# Side-chain changes in an antibody Fv modelled against the UPF0102 protein Amet_2739

The starting Fv covered a largely hydrophobic surface of Amet_2739, a UPF0102 protein from Eubacteriales, formed by a helix, the loop after it and an adjoining strand. All structures and binding effects described here were calculated, and none was measured.

Target: MSKSLGELGERIIGQYLEKKGYRLIETNYRTKLGEIDIIAYKGTIIAFVEVKTRRSQSYGMPCEAVNWQKQQRLHRVASHYIARKGLINYDFRFDVAEVIIGKEKKIHYINNAF

Starting Fv: VH: QVQLTESGPGLVAPSQSLSITCTVSGFMNPLSIFHWVRQPPGKGLEWLVVILSVDLTAYNSALKSRLSISKDNSKSQVFLKMNSLQTDDTAMYYCARKNVMDYWGQGTTLTVSS VL: DIELTQSPATLSVTPGDSVSLSCRASQSVSKHLHWYQQKSHESPRLLIKYASESFSGIPSRFSGSGSGTDFTLSINSVETEDFGMYFCQQSYGPQRTFGGGTKLEIK

Predicted complex (target, then binder):
């Protein structure tokens, strides 16, 4: 188990989502095709969340886009999850959350990032 | 801003097949949900089918044997095929998006007549 | 499939009247019932989702209520632009269904 900055960021974003009224369905959902960091729902929306964690010595940097190859992999993993669970009565969203950890933690959360 | 545009043949003879296309402009992730709905002249709305992916669809039970839906994410297009057309298949055909149909195209008219 | 029955089939009113439209489901759909308006020669327009949630941009005179099998769309002080067809639709099951519609027309 890595006690990495990434695990801390995922925990922080999970708590952030819960404060926003989301229910966490899965964390670190793994398949042969890859992994989704957080799967959460609120109402009839299911969000697939990619978490990026960085240290900063100053103001936070803009959240980087998920590259096209990563996007395609995340789409395939999400498709596998949706098919296994038969989720035809929900709308789906791919979100990106950036956590910047320094003297203060800062969260940039982007709905529908890709 | 998402826009939906239906296109089809307009006039088709009985016993033949319908093929109509919904073209999506704006953002469309590959997990977007779409419906086809029809309306015969002077009558109500009849839901036909919903698609998320080839493996996750649901069809109007009375019409299931004649309907086929597919999606081409690279072209941002959704396709409806209907076999064995009869005159009572004459209707306006709409595509609509999301679990709750919050945006509808303008529709395309199909007339089934000799 | 879940059958939705709308009543009345036609409702004749004078602008300014307040009206209620009924939709009854053949089995519980919980709160998964939605209301659409369709004016002549136009595509349907979402008004109310999940029984009572007003869709963005919908005038406040439209409101919805109900749960389970009995649902109501209320229009407080009908305006001339409100005349047309109103449909309920359920999304509880994989197969969606529409009600038969209520025509709101000028008296």
């Amino acid at each position: 188990m890595s006690k990495s900055l990434g695990e801390l960021g995922e925990r922080i974003i999970g708590q952030y989502l819960e404060k926003k009224g989301y229910r966490l369905i899965e964390t670190n959902y793994r398949t042969k095709l890859g992994e989704i960091d957080i799967i959460a729902y609120k109402g009839t929306i299911i969000a697939f969340v990619e978490v990026k964690t960085r240290r900063s010595q100053s103001y936070g940097m803009p959240c980087e886009a998920v590259n096209w190859q990563k996007q395609q992999r995340l789409h395939r993993v999400a498709s596998h999850y949706i098919a296994r669970k038969g989720l035809i009565n929900y709308d789906f969203r791919f979100d990106v959350a950036e956590v910047i950890i320094g003297k203060e933690k800062k969260i940039h959360y982007i709905n529908n990032a890709f | 801003q998402v826009q939906l545009t239906e296109s089809g043949p307009g006039l088709v003879a009985p016993s033949q097949s319908l093929s109509i296309t919904c073209t999506v402009s704006g953002f469309m992730n590959p997990l977007s949900i779409f419906h086809w709905v029809r309306q015969p002249p002077g009558k109500g709305l009849e839901w036909l089918v919903v698609i998320l992916s080839v493996d996750l669809t649901a069809y109007n039970s009375a019409l299931k044997s004649r309907l086929s839906i597919s999606k081409d994410n690279s072209k941002s297009q959704v396709f409806l095929k209907m076999n064995s057309l009869q005159t009572d298949d004459t209707a306006m055909y709409y595509c609509a998006r999301k679990n709750v149909m919050d945006y509808w195209g303008q529709g395309t008219t199909l007339t089934v007549s000799s | 499939d879940i059958e939705l029955t709308q009543s009345p089939a036609t409702l004749s009113v004078t602008p300014g009247d307040s009206v209620s439209l009924s939709c009854r489901a053949s089995q519980s759909v919980s709160k998964h019932l939605h209301w659409y308006q369709q004016k002549s020669h136009e595509s349907p327009r979402l008004l109310i989702k999940y029984a009572s949630e007003s869709f963005s941009g919908i005038p406040s005179r439209f409101s919805g209520s109900g749960s389970g099998t009995d649902f109501t769309l209320s229009i407080n002080s009908v305006e001339t632009e409100d005349f047309g067809m109103y449909f309920c639709q359920q999304s509880y099951g994989p197969q969606r269904t529409f009600g038969g519609g209520t025509k709101l027309e000028i008296k």

Numbering is sequential along each chain. Antibody residues are marked VH or VL, and unmarked residues belong to the target. CDR-H1 and CDR-H2 lay against the helix (His75, Ser79, Ile82), the loop (Gly86 to Ile88) and the strand (Phe92, Phe94). CDR-H3 and the light chain made hydrogen bonds with Thr44, Ile88, Asn89 and Asp91. Each mutant was compared with the parent, meaning the best design up to that point.

## 1. VH L52T/N99V and VL P94F

VH Leu52 rested on Ile82 and Phe92, and VL Pro94 grazed Ile88 and Asn89. VH Asn99 lay along Asn89 and Tyr90, hydrogen-bonding through its side chain to the Asn89 backbone and through its own backbone to Asp91. Predicted binding was unchanged. VH Thr52 and VL Phe94 both met Ile88, while VH Val99 kept only the backbone bond and VL Arg96 lost its bond to Ile88. New packing may have offset the lost polar contacts.

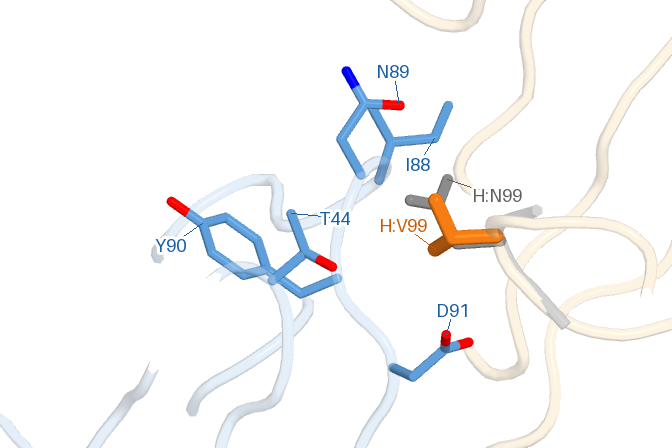
VH N99V near Asn89, Tyr90 and Asp91, with the old side chain gray, the new one orange and target residues blue. In every panel, a dashed line is a polar contact in that particular model; some don't hold up in repeat predictions, and the text doesn't count them.

## 2. VL Y92Q

VL Tyr92, in CDR-L3, hydrogen-bonded to Asn89 through its backbone. The change was predicted to be neutral. Glutamine preserved the bond, as expected for a contact that did not involve the ring.

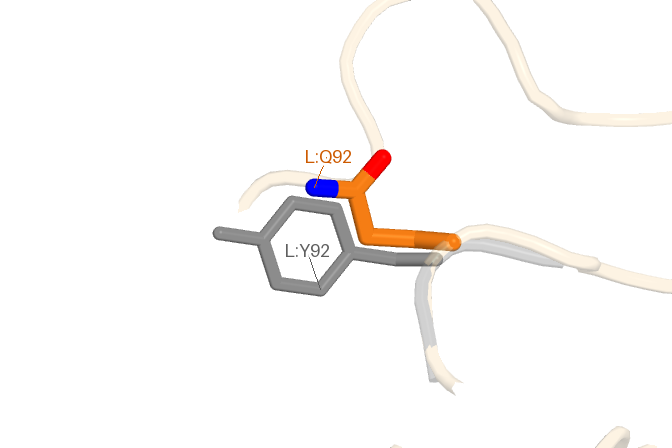
VL Y92Q, with no target residue near enough to be drawn.

## 3. VH L31W/L52M and VL Y50H

VH Leu31 sat among Ser79, Ile82, Phe92 and Phe94, beside VH Leu52 on Ile82 and Phe92. VL Tyr50 touched and hydrogen-bonded to Thr44. The calculation disfavored this mutant. VH Trp31 exchanged Ser79 and Ile82 for His75, and VH Met52 lost Phe92, whereas VL His50 maintained the Thr44 contacts. A poorer fit between helix and strand was a plausible cause.

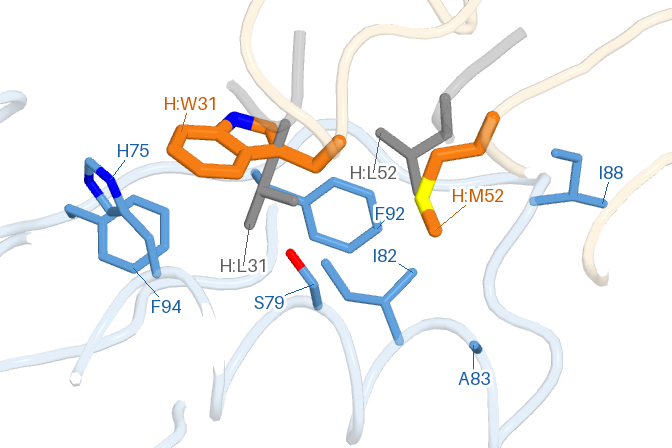
VH L31W/L52M near His75, Ile82, Phe92 and Phe94.

## 4. VH L31I/L56P and VL G93K

Besides VH Leu31 between helix and strand, this mutant replaced VH Leu56, which covered Ile82 and Gly86 to Ile88, and VL Gly93, which brushed Asn89. Predicted binding was greatly reduced, and the complex could not be modelled reliably. Proline may have distorted CDR-H2, although the other changes could equally have contributed.

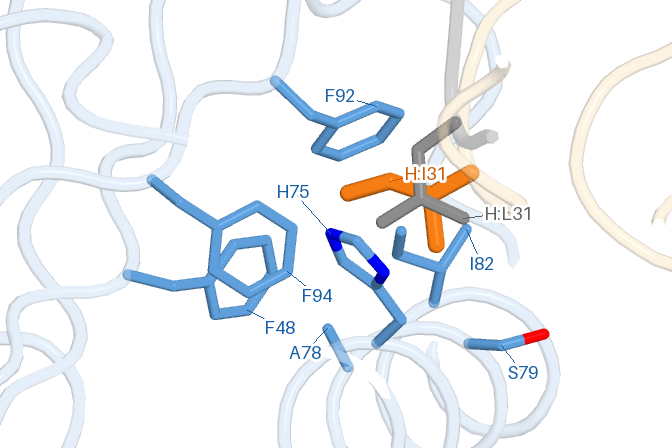
VH L31I near Ser79, Ile82, Phe92 and Phe94.

## 5. VH N99L

In CDR-H3, VH Asn99 contacted the stretch from Asn89 to Asp91. Leucine was predicted to be deleterious, and no dependable binding mode emerged. Its side chain could not bond to the Asn89 backbone, but valine had been tolerated in mutant 1, so the cost probably depended on the surrounding residues.

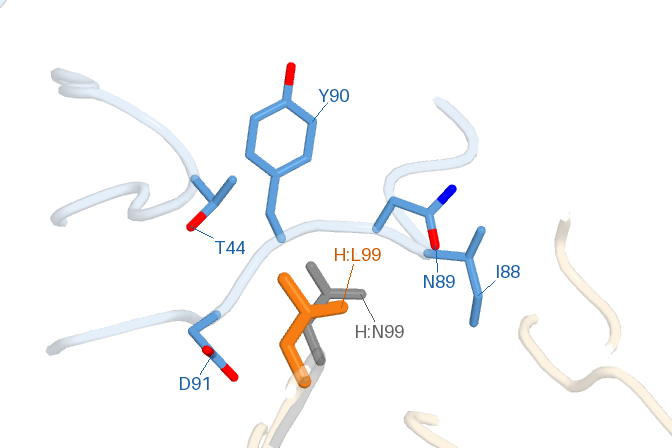
VH N99L beside Asn89, Tyr90 and Asp91.

## 6. VH F27Y

VH Phe27, in CDR-H1, had no persistent contact with the target. Adding a hydroxyl left predicted binding unchanged. The tyrosine only skimmed Gln72 and His75, apparently too peripheral to matter, and VH Leu56 lost contact with Leu87.

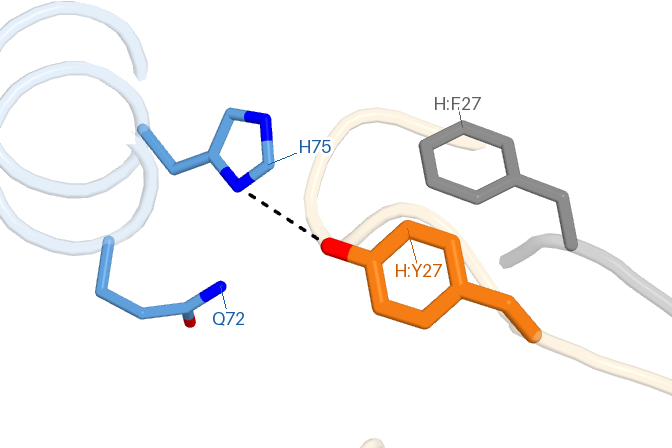
VH F27Y near Gln72 and His75, with the old binder superposed on the new pose.

## 7. VH T57N

VH Thr57, in CDR-H2, made glancing contact with Ile88. The calculation neither favored nor disfavored asparagine. Its contact was just as slight, suggesting that this position contributed little.

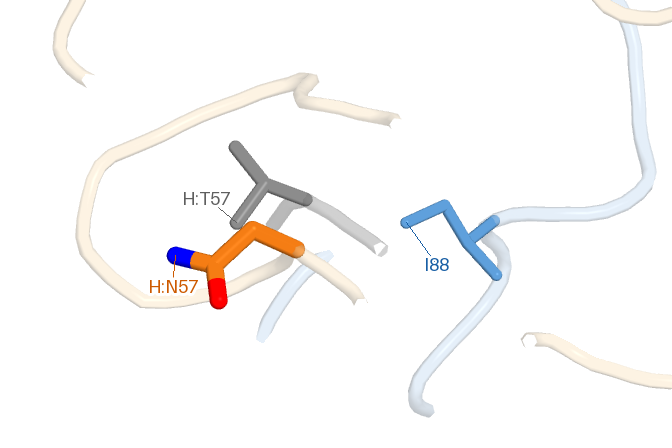
VH T57N beside Ile88.

## 8. VH F27S/N99F and VL P94V

VH Phe27 had no stable target partner, VH Asn99 bonded to Asn89 and Asp91, and VL Pro94 lay at the edge of Ile88 and Asn89. This combination was strongly disfavored by the calculation, which could not place the Fv with confidence. A phenyl ring might have crowded the target loop, or the serine might have loosened CDR-H1.

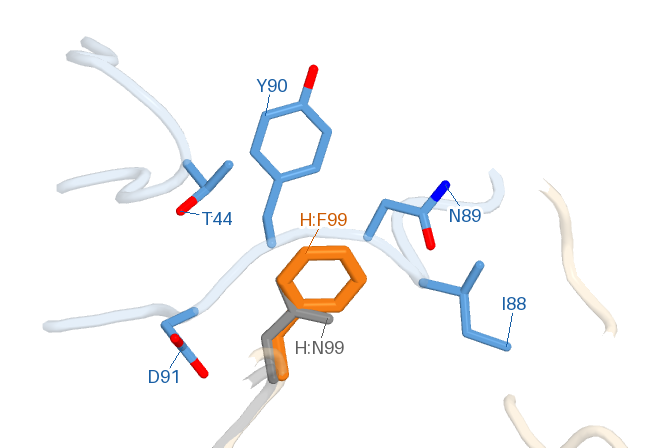
VH N99F near Asn89, Tyr90 and Asp91.

## 9. VH N29K/L31R/L56W

VH Asn29 did not consistently reach the target, whereas VH Leu31 and VH Leu56 covered the hydrophobic surface around Ile82. Predicted binding was sharply reduced, leaving no trustworthy model of the complex. Burying arginine against phenylalanines would probably be costly, though its effect could not be separated from those of the lysine and the bulky tryptophan.

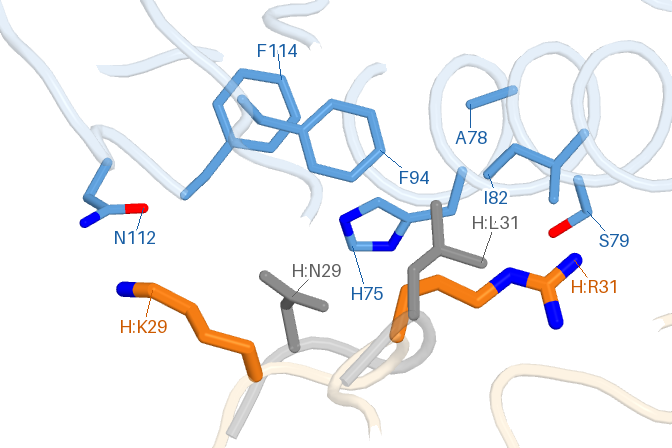
VH N29K/L31R near His75, Ile82, Phe94 and Phe114, with the mutant superposed on the parent's pose.

## 10. VH P30M/S53T and VL P94A

VH Pro30 touched His75, VH Ser53 had no lasting contact, and VL Pro94 only grazed Ile88 and Asn89. Predicted binding was greatly improved, and this mutant became the parent.

VH Met30 extended over His75 and Arg76, VH Thr53 settled against Ser79 and Ile82, and VL Ala94 met Ile88. VH Leu31 exchanged Ser79 and Ile82 for Phe48 and His75, and VH Asn29 also reached His75, while VH Val50 lost Ile88. The long methionine and the added methyl group of threonine probably covered the helix more fully, but no change was tested alone.

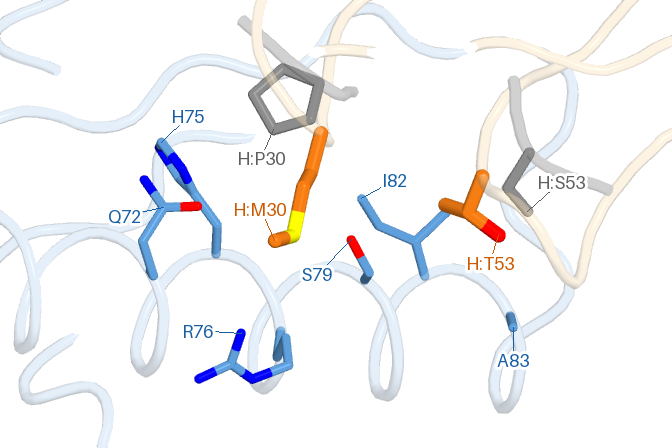
VH P30M/S53T against His75, Arg76, Ser79 and Ile82.

## 11. VL R96M

In the new parent, VL Arg96 of CDR-L3 hydrogen-bonded to the Ile88 backbone. Methionine was predicted to be highly deleterious, and the Fv had no well-defined placement. Although long and flexible, methionine lacks the charge and hydrogen-bond donors of arginine, which probably helped to anchor the target loop.

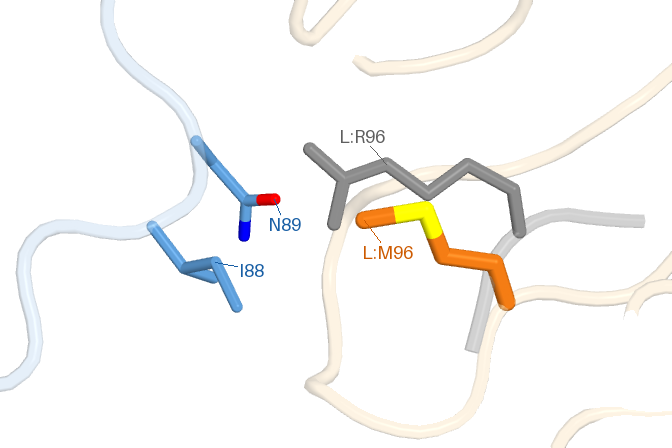
VL R96M beside Ile88 and Asn89.

## 12. VH F27M/L52N/N99R

VH Phe27 now touched Phe114, VH Leu52 lay on Ile88 and Phe92, and VH Asn99 retained its bonds to Asn89 and Asp91. The calculation strongly disfavored the mutant. The Fv shifted, with VH Met27 reaching Trp68, VH Asn52 bonding to the Leu87 backbone and VH Arg99 adding a bond to Asn89. These polar gains apparently did not repay the lost packing at VH 52 and the rearranged CDR-H1, where VH Met30 left His75 and VH Leu31 left Phe48.

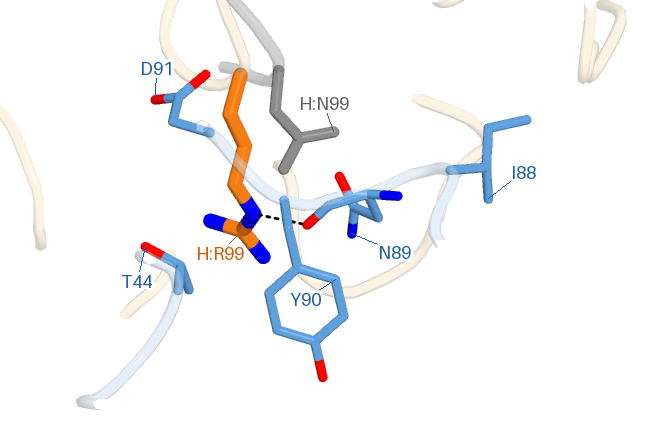
VH N99R near Thr44, Asn89, Tyr90 and Asp91.

## 13. VH L52V

VH Leu52, in CDR-H2, bridged Ile88 and Phe92. The change was predicted to be beneficial and was carried into the parent. Valine kept both contacts, and the nearby VH Val50 regained Ile88. A shorter but still nonpolar side chain may have let CDR-H2 sit closer to the target.

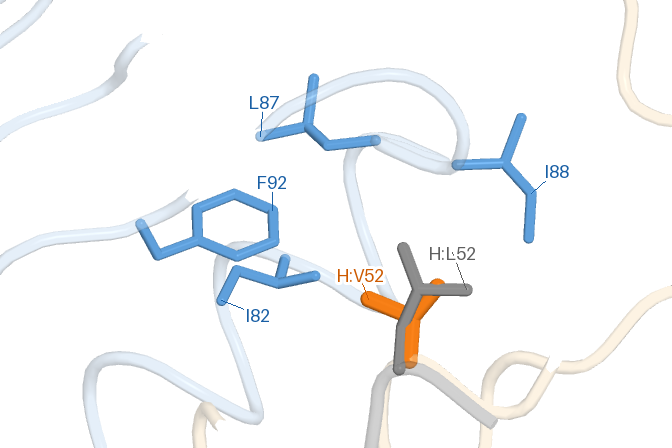
VH L52V among Ile82, Leu87, Ile88 and Phe92.

## 14. VH N99L

VH Asn99 still lay along Asn89 and Tyr90, bonded to Asn89 and Asp91. In this parent, leucine left predicted binding unchanged. It preserved the packing and the backbone bond to Asp91 but lost the Asn89 bond. VL Gly93 gained a backbone bond to Asn89, while VH Val50 and VL Ala94 left Ile88. The contrast with mutant 5 suggested that better packing elsewhere had made the amide dispensable.

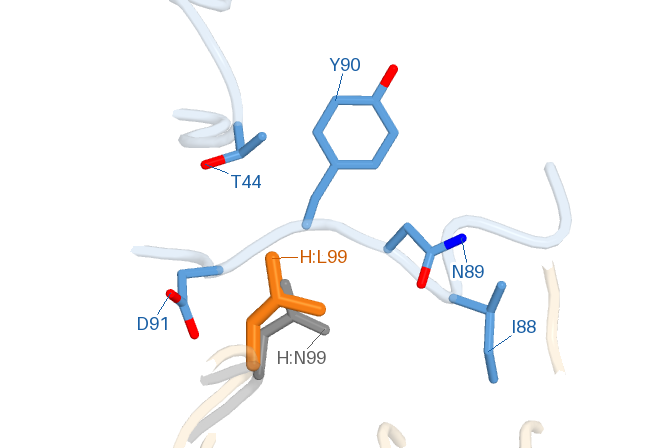
VH N99L alongside Asn89, Tyr90 and Asp91.

## 15. VH L31T/N99L/V100A

VH Leu31 contacted Phe48, His75, Ala78 and Phe92, VH Asn99 spanned Asn89 to Asp91, and VH Val100 brushed Asp91. Predicted binding was reduced. VH Thr31 gained Ser79, Ile82 and Phe94 but lost Phe48 and His75. VH Leu99 reached Thr44, and VH Ala100 remained marginal. Because N99L alone was neutral in this parent, the likeliest cause was a small, polar threonine in a hydrophobic site, although V100A could not be excluded.

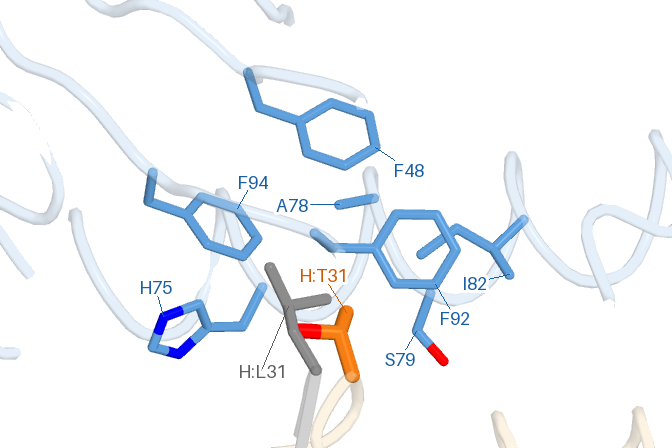
VH L31T among Phe48, His75, Ala78, Ile82 and Phe92.

## 16. VH T53N and VL Y50W/Y92P

VH Thr53 rested on Ser79 and Ile82, VL Tyr50 hydrogen-bonded to Thr44, and VL Tyr92 bonded through its backbone to Asn89. The mutant was disfavored by the calculation. VH Asn53 bonded to Ser79 but gave up Ile82, VL Trp50 touched Thr44 without a hydrogen bond, and VL Pro92 kept the backbone contact. The losses at Ile82 and Thr44, along with that of VL Ala94 on Ile88, may have outweighed the new bonds.

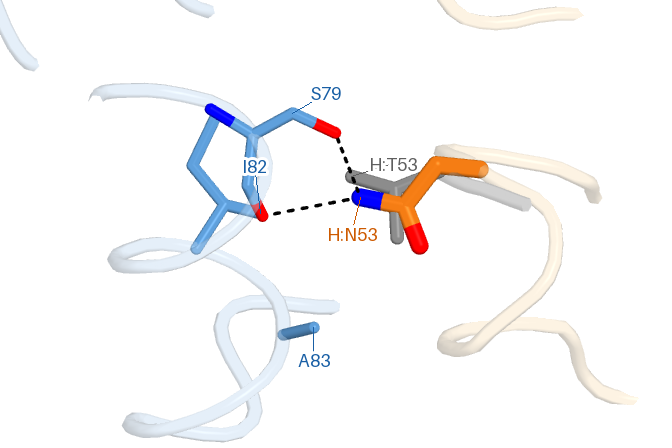
VH T53N beside Ser79, Ile82 and Ala83.

## The best design and the preferences of the target

Mutant 13, carrying VH P30M/L52V/S53T and VL P94A, was the best design. Its interface was confidently modelled, and its predicted binding was far better than that of the starting Fv.

Final Fv: VH: QVQLTESGPGLVAPSQSLSITCTVSGFMNMLSIFHWVRQPPGKGLEWLVVIVTVDLTAYNSALKSRLSISKDNSKSQVFLKMNSLQTDDTAMYYCARKNVMDYWGQGTTLTVSS VL: DIELTQSPATLSVTPGDSVSLSCRASQSVSKHLHWYQQKSHESPRLLIKYASESFSGIPSRFSGSGSGTDFTLSINSVETEDFGMYFCQQSYGAQRTFGGGTKLEIK

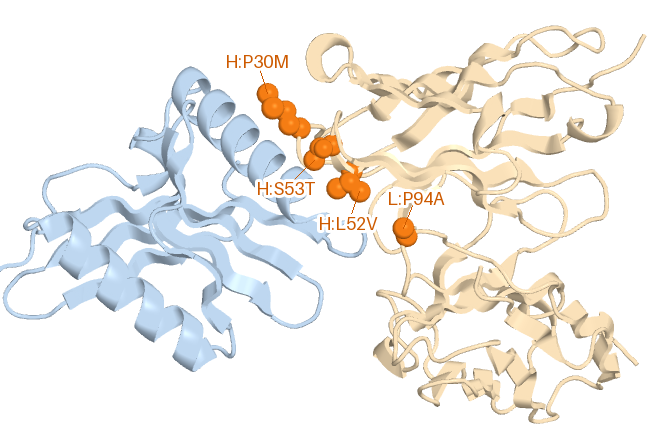
The final complex, with the target pale blue, the Fv pale orange and side chains that differ from the start as orange spheres.

The predictions favored close, nonpolar coverage of the helix and adjoining hydrophobic surface. This came from VH Met30 over His75 and Arg76, VH Leu31 against Phe48 and Phe92, VH Thr53 on Ser79 and Ile82, and VH Leu56 across the helix end and loop. Ile88 was matched by compact side chains at VH 50, VH 52 and VL 94, and valine at VH 52 was the only gain traced to a single change.

Among polar contacts, the calculations supported keeping VL Arg96 at Ile88 and Asn89, and were consistent with a need for a hydrogen-bonding ring at VL 50 beside Thr44. VH 99 and VL 92 supplied backbone bonds and allowed some variation, although asparagine was the safest choice at VH 99. Replacing VL Arg96 with a nonpolar residue was strongly disfavored. So were, to varying degrees and only in combination with other changes, every replacement of VH Leu31 or VH Leu56, phenylalanine or arginine at VH 99, and asparagine at VH 52 or VH 53, where hydrogen bonds came at the expense of hydrophobic packing.